# Substitutions in a minibinder against a Lysobacter DUF4189 protein

The target is a DUF4189 domain-containing protein from Lysobacter, and the sequence shown may be a single domain of it. The site spans a set of strands, a neighbouring helix and adjoining loops. The binder is an 81-residue helical minibinder.

Target sequence: MKTRALAWLFLLICGVAKAEQGCAPGFYPGGMQPGGPICVPSPGYGTTNNTADAGGGTVWANRWGAVALGEGDDGVSVAGVAEGLPSRGKAKRAAITDCESGGGHKCEIFVSYTNQCITLATGGGYTSGGTAASVQEADSVALSRCSANSSGTCRVLYQACSLPEKVR

Starting binder: QSDIDFAEELIREFLREVDETNASQEERLQIMQEYARRIAEGGVSRETRRRFIRRLRENPKAREFAPDFNFFLNRYQRRRR

Co-folded model of the target and the binder:
Amino acid sequence: MKTRALAWLFLLICGVAKAEQGCAPGFYPGGMQPGGPICVPSPGYGTTNNTADAGGGTVWANRWGAVALGEGDDGVSVAGVAEGLPSRGKAKRAAITDCESGGGHKCEIFVSYTNQCITLATGGGYTSGGTAASVQEADSVALSRCSANSSGTCRVLYQACSLPEKVR
Amino acid sequence: QSDIDFAEELIREFLREVDETNASQEERLQIMQEYARRIAEGGVSRETRRRFIRRLRENPKAREFAPDFNFFLNRYQRRRR
């Protein structure tokens, strides 16, 4: 009776303790950016830019993504995307190029991000984005923003994660 | 020329499947992704892609898919090179 209730409360508490993780094994939420925390390598890991590593053998590089929006025919947005790139500048240029390849005019950076996941949502001619440590959180942010700004039914158009990459 | 004929055949199939399913928006998105993948596997040129998207926009039953289709087709063609 009361003993069984306590046992189930323990199981529920343990399950909830891991629910905030959206990062791959070896990463944890460590920093804040728009849309939530970013994924960082395990404790003791040095910065990837200088390859210094207090632990010795493993080196991680930051990975970047970006989204560009442009004007397409009929006034509907065209999106270009890039993920998994070694710098913000490379990600931005790739997203612009992708937007132009898709027929976009006046393509401009909508968002760029590092060591996170992104969702792009669309509906009723409106496009929104969300970044977070996991795709599930990014979906929630993007869909909520889309619904707040569109009377049409919102749907996920694009998801990606640009998480740190082992380079050694 | 053969790329144009291939794209036209797929447009006709796509429109038929969309009409037949009376599908939810999610189901229509999945169908569109499948056809975009098939078109990209056929190696269509950028010009053929533009013509395909234009024809989608010209069809009242299909025009709502043109922006999404353009996005997926561009993604699949980019991955090939």

All structures and outcomes are computed, and none has been tested experimentally. Each candidate is built on the current lead and compared with it. The first lead is the starting binder, which has no reliably modelled position on the target.

## D68→N/F71→E

The predicted affinity conferred by D68→N/F71→E trails that of the current lead. Helix 4 loses an acid at one position and gains one in place of an aromatic ring at another. Neither design docks reliably, so no contact explains the decline.

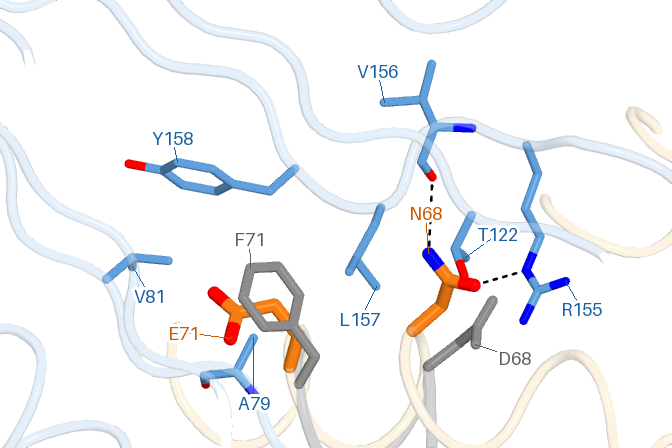
D68→N/F71→E near target A79, V81, R155 and L157, with old side chains in gray, new ones in orange and target residues in blue. In every panel, a dashed line is a polar contact in that particular model; only those that persist from model to model count as bonds in the text.

## D68→S/F71→L/F72→N/R78→L

Variant D68→S/F71→L/F72→N/R78→L is predicted to be affinity-lowering. It strips charged and aromatic side chains from helix 4, and its placement remains uncertain.

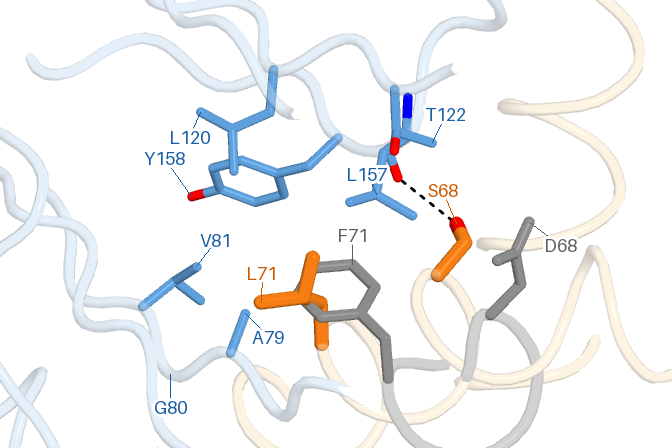
D68→S/F71→L near target A79, V81, L157 and Y158.

## D68→L/R75→Y/R78→Y

After D68→L/R75→Y/R78→Y, modelled binding deteriorates. Replacing charges on helix 4 with leucine and tyrosines yields no defined interface.

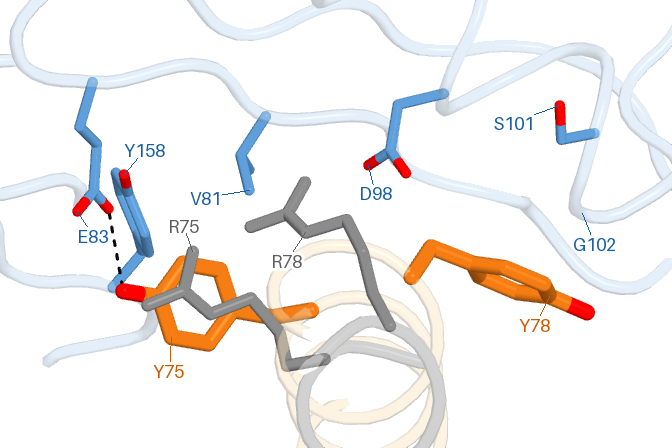
R75→Y/R78→Y near target E83, D98, S101 and Y158.

## R57→H/N70→Q/N74→E

Per the model, R57→H/N70→Q/N74→E probably lowers affinity. These polar exchanges in helices 3 and 4 leave the binding mode unresolved and the decline unexplained.

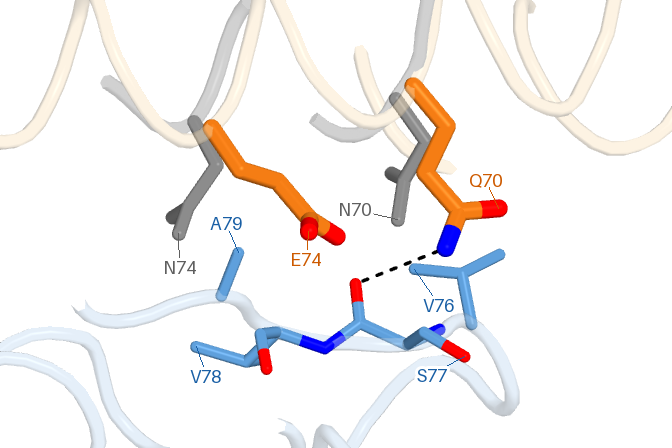
N70→Q/N74→E near target V76, S77, V78 and A79, with the old binder laid onto the new pose.

## F71→M/R78→F

Following F71→M/R78→F, the complex shows impaired predicted binding. Helix 4 becomes more hydrophobic but still finds no dependable placement, and the starting binder remains the lead.

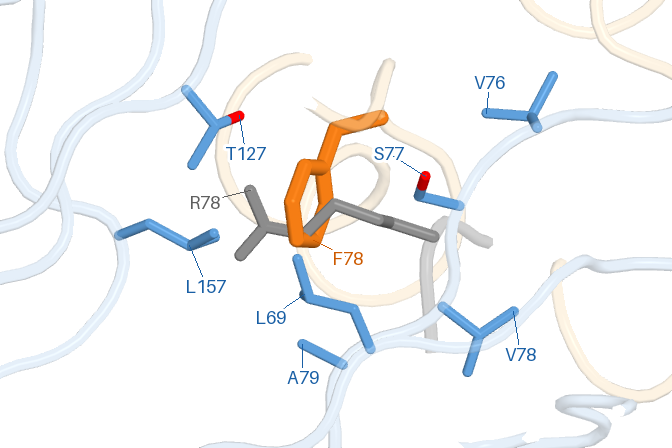
R78→F near target V76, A79 and L157, with the old binder laid onto the new pose.

## R57→K/N74→H/R78→K

For R57→K/N74→H/R78→K, computed binding is much tighter, and this candidate becomes the current lead. A defined interface appears. In helix 3, K57 hydrogen-bonds to the backbone of target D74 and rests against that residue and V76.

In helix 4, H74 hydrogen-bonds to target D98, including its backbone, and to S101, while lying against S101 and G102. K78 forms a salt bridge with D98. Histidine can donate and accept hydrogen bonds while offering a flat face, which plausibly suits this polar helix, although the gain belongs to the substitutions jointly.

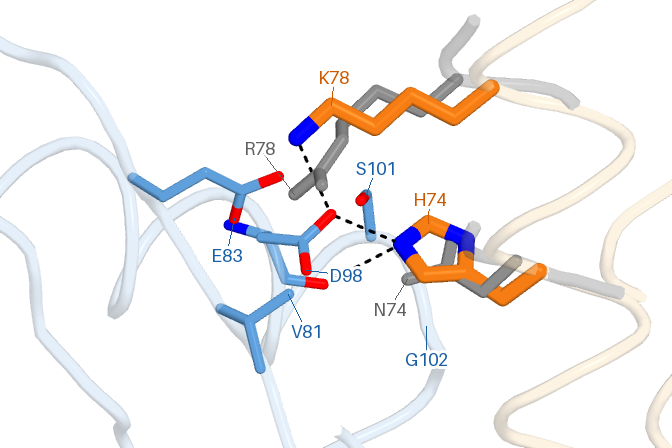
N74→H/R78→K near target D98, S101 and G102.

## L29→E/R46→Q/H74→Y/R80→L

The expected affinity of L29→E/R46→Q/H74→Y/R80→L falls far below that of the current lead. The defined placement disappears, and with it the packing of L29 on target R155, the bond from R46 to the S101 backbone and the H74 network. R80 had no lasting contact. Tyrosine may be too long to reproduce the histidine's bonds, but it is not tested alone.

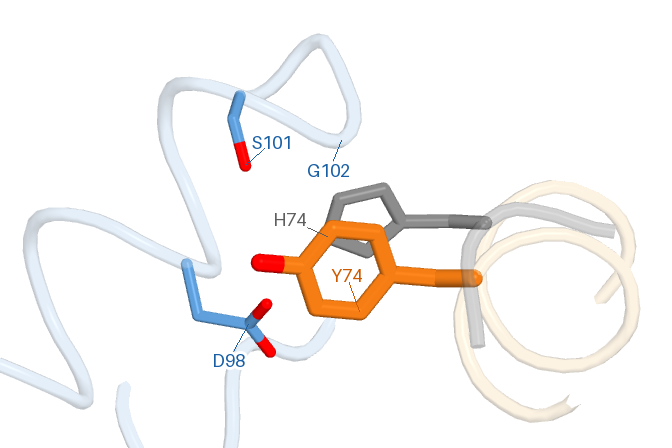
H74→Y near target D98, S101 and G102, with the variant laid onto the earlier design's pose.

## Q25→S/R49→Q/R54→Y/K78→A

Variant Q25→S/R49→Q/R54→Y/K78→A is predicted to be strongly affinity-lowering, and it no longer docks reliably. In the lead, Q25 touches target T153 and R155, R49 bonds to the S101 backbone, and R54 and K78 pair with target D74 and D98, respectively. Removing positive charges opposite these acids is a likely cause.

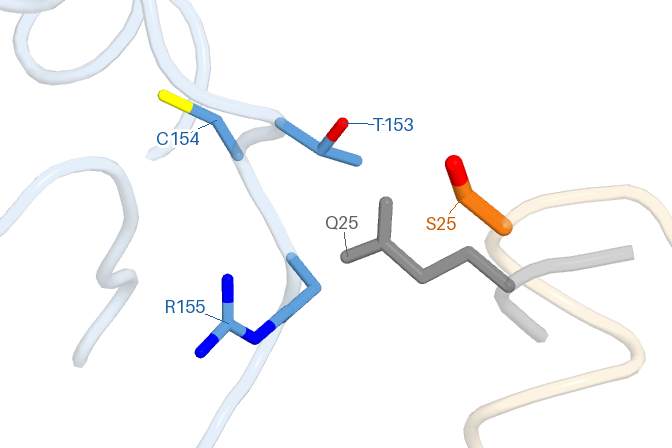
Q25→S near target T153, C154 and R155.

## Q25→K/F71→I

After Q25→K/F71→I, modelled binding deteriorates sharply and the placement becomes uncertain. In the lead, F71 lies across target A79, V81, L157 and Y158, a patch that the smaller, branched isoleucine may cover poorly. Lysine at binder position 25 could also be repelled by target R155.

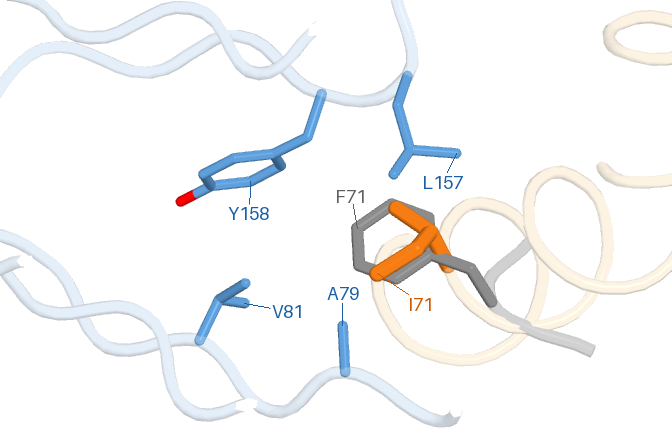
F71→I near target A79, V81, L157 and Y158.

## P67→F/R75→Q

Per the model, P67→F/R75→Q probably boosts affinity, and both substitutions are carried forward. Early in helix 4, P67 touched only target V76, whereas F67 spreads over S77, V78, A79, T122 and L157. Q75 gives up the arginine's salt bridge with target E83 and its contact with Y158, and hydrogen-bonds to D98 instead. Binder K78 also settles against D98, while K57 stops packing on target D74. Broader coverage of the strands plausibly contributes to the gain.

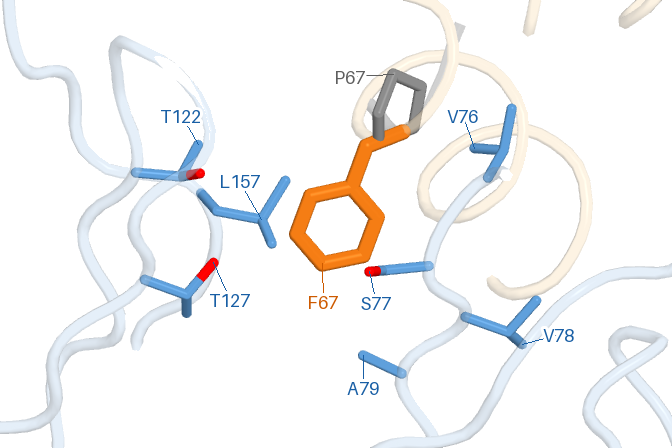
P67→F near target V76, S77, V78, A79, T122 and L157.

## R49→F/F67→M

Following R49→F/F67→M, the complex shows impaired predicted binding. F49 cannot replace the arginine's hydrogen bonds to the backbone of target S101 and G102, and M67 reaches only S77 and L157. Binder L29 and I53 also lose contact with target R155 and V76, respectively. Either the missing donor or the missing ring could be responsible.

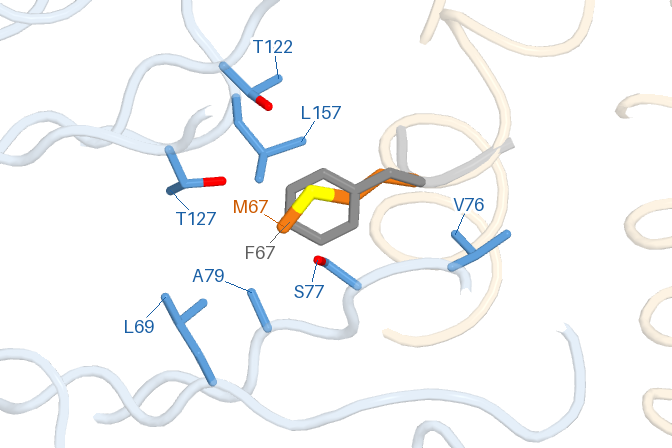
F67→M near target S77, A79, T122 and L157.

## R28→I/F72→H

For R28→I/F72→H, computed binding is tighter, and the candidate becomes the current lead. Position 28 in helix 2 makes no persistent contact before or after. In helix 4, H72 only grazes target L157, against which F72 had rested. The contacts do not explain the gain.

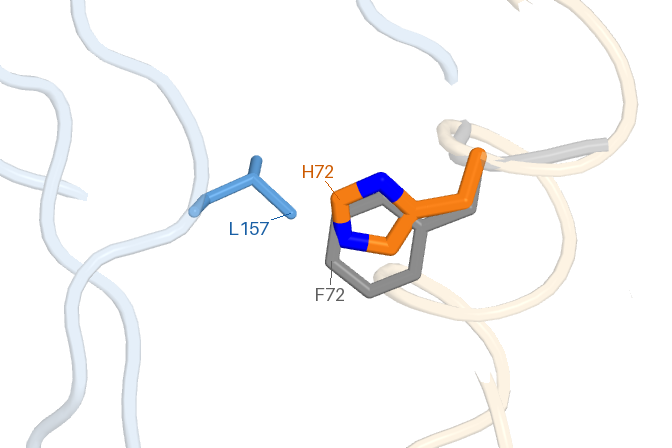
F72→H beside target L157.

## G43→D/R50→K/P60→K

The predicted affinity conferred by G43→D/R50→K/P60→K roughly equals that of the current lead, which is retained. Loop positions 43 and 60 do not engage the target. In helix 3, K50 keeps the arginine's contact with target D73 and adds a salt bridge, suggesting that either basic residue can serve. Binder Q25 gains a hydrogen bond to target T153 but leaves R155.

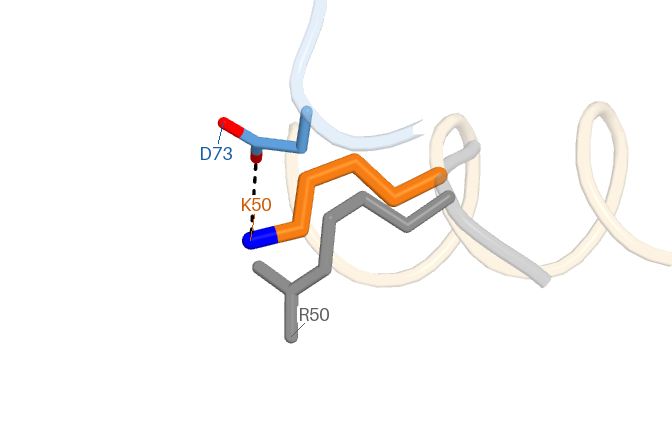
R50→K beside target D73.

## F6→K/G42→L/E58→H/E64→D

Variant F6→K/G42→L/E58→H/E64→D is predicted to be affinity-enhancing and becomes the current lead. Positions 6, 42 and 58, in helices 1, 2 and 3, make no sustained target contact. In the loop before helix 4, the shorter D64 keeps a backbone hydrogen bond to target R155 but loses the glutamate's packing and salt bridge. Binder R49 gains a bond to the backbone of target S101. These mixed changes do not clearly account for the improvement.

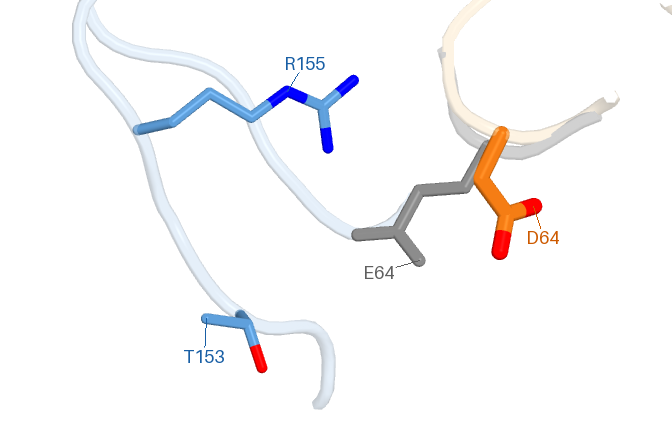
E64→D near target T153 and R155.

## R50→V/D68→Y/F71→L

After R50→V/D68→Y/F71→L, modelled binding deteriorates greatly. V50 loses the packing and salt bridge that R50 now makes with target D73. Y68 still touches target L157 but forfeits the aspartate's salt bridge with R155, and L71 keeps A79, L157 and Y158 but misses V81.

Binder H72 gains a bond to the L157 backbone, while Q25, L29 and R49 lose contacts with target T153, R155 and S101, respectively. Lost charge pairing and thinner hydrophobic coverage probably combine.

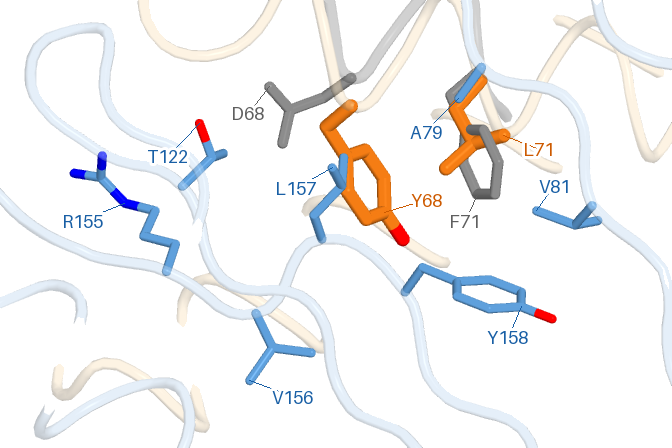
D68→Y/F71→L near target A79, V81, R155, L157 and Y158.

## D64→Y/D68→W

Per the model, D64→Y/D68→W probably lowers affinity substantially. Y64 loses the backbone bond to target R155, and W68 retains contact with L157 but cannot form the R155 salt bridge. Binder K57 regains packing on target D74, but Q25 leaves R155 and R50 stops packing on D73. Bulky aromatics appear to be poor replacements for the acids around this arginine.

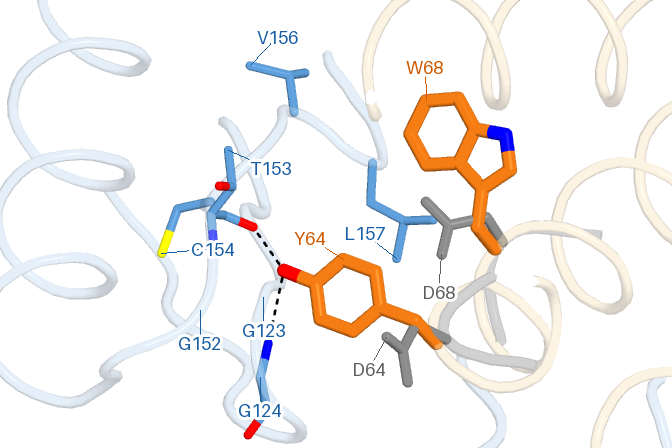
D64→Y/D68→W near target T153, C154, V156 and L157.

## A23→L/Q25→P

Following A23→L/Q25→P, predicted binding is essentially unchanged, and the lead is retained. Loop position 23 makes no lasting contact. In helix 2, P25 merely brushes target T153, whereas glutamine packed against T153 and R155. Binder R46 gains contact with target S101. The glutamine's contacts therefore seem dispensable.

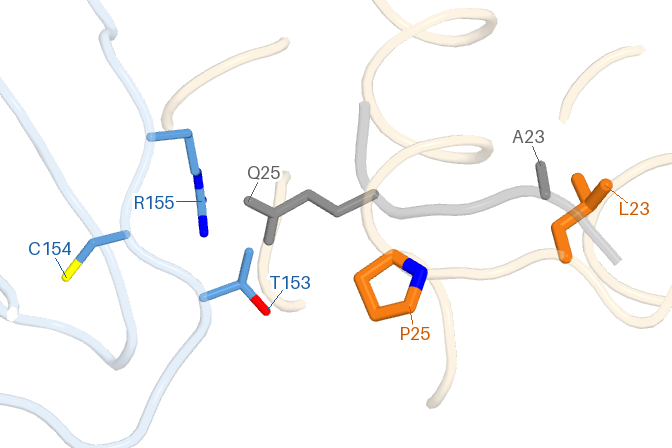
A23→L/Q25→P near target T153, C154 and R155.

## R63→G/R81→Q

For R63→G/R81→Q, computed binding is about the same, so the lead stands. Neither loop position engages the target before or after, and binder R50 stops packing on target D73 without evident cost.

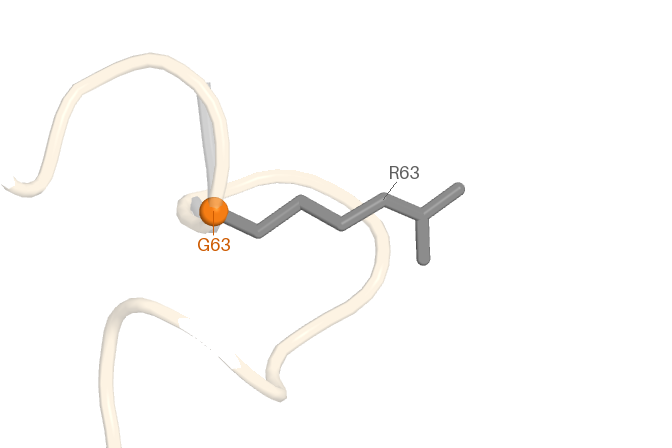
R63→G, with no target residue close enough to be drawn.

## The best design

The best design carries F6→K/R28→I/G42→L/R57→K/E58→H/E64→D/P67→F/F72→H/N74→H/R75→Q/R78→K. It has a confidently modelled interface and far better predicted binding than the starting binder.

Final binder: QSDIDKAEELIREFLREVDETNASQEEILQIMQEYARRIAELGVSRETRRRFIRRLKHNPKARDFAFDFNFHLHQYQKRRR

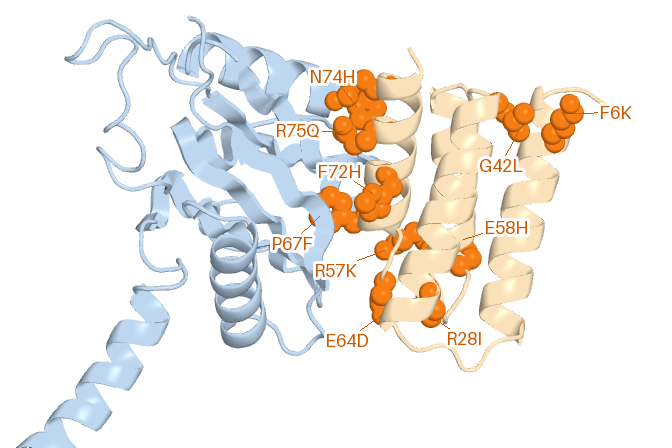
The whole final complex, with the target in pale blue, the binder in pale orange and side chains that differ from the start as orange spheres.

## What the predictions favor

Helix 4 carries most of the modelled interface. The predictions favor phenylalanine at binder positions 67 and 71, covering the target's strands around A79, V81, L157 and Y158. Opposite the target helix they favor polar side chains: H74 bonding to D98 and S101, Q75 and K78 engaging D98, and N70 reaching the G102 backbone.

Complementary charges flank this core. Binder D68 pairs with target R155, supported by the backbone bond from D64 and packing from L29 and F65. Binder R50, R54 and R79 pair with target D73, D74 and E83, respectively. Binder R49 donates a hydrogen bond to the backbone of target S101, while I53, K57 and A66 cover V76.

The predictions disfavor aliphatic replacements for binder F67 and F71, aromatics at 64 and 68, tyrosine at 74, and loss of the basic residues at 49, 50, 54 and 78. Position 25 tolerates proline, and the loop positions 23, 43, 60, 63 and 81 appear permissive. Because every candidate combines substitutions, these preferences are inferences from grouped changes.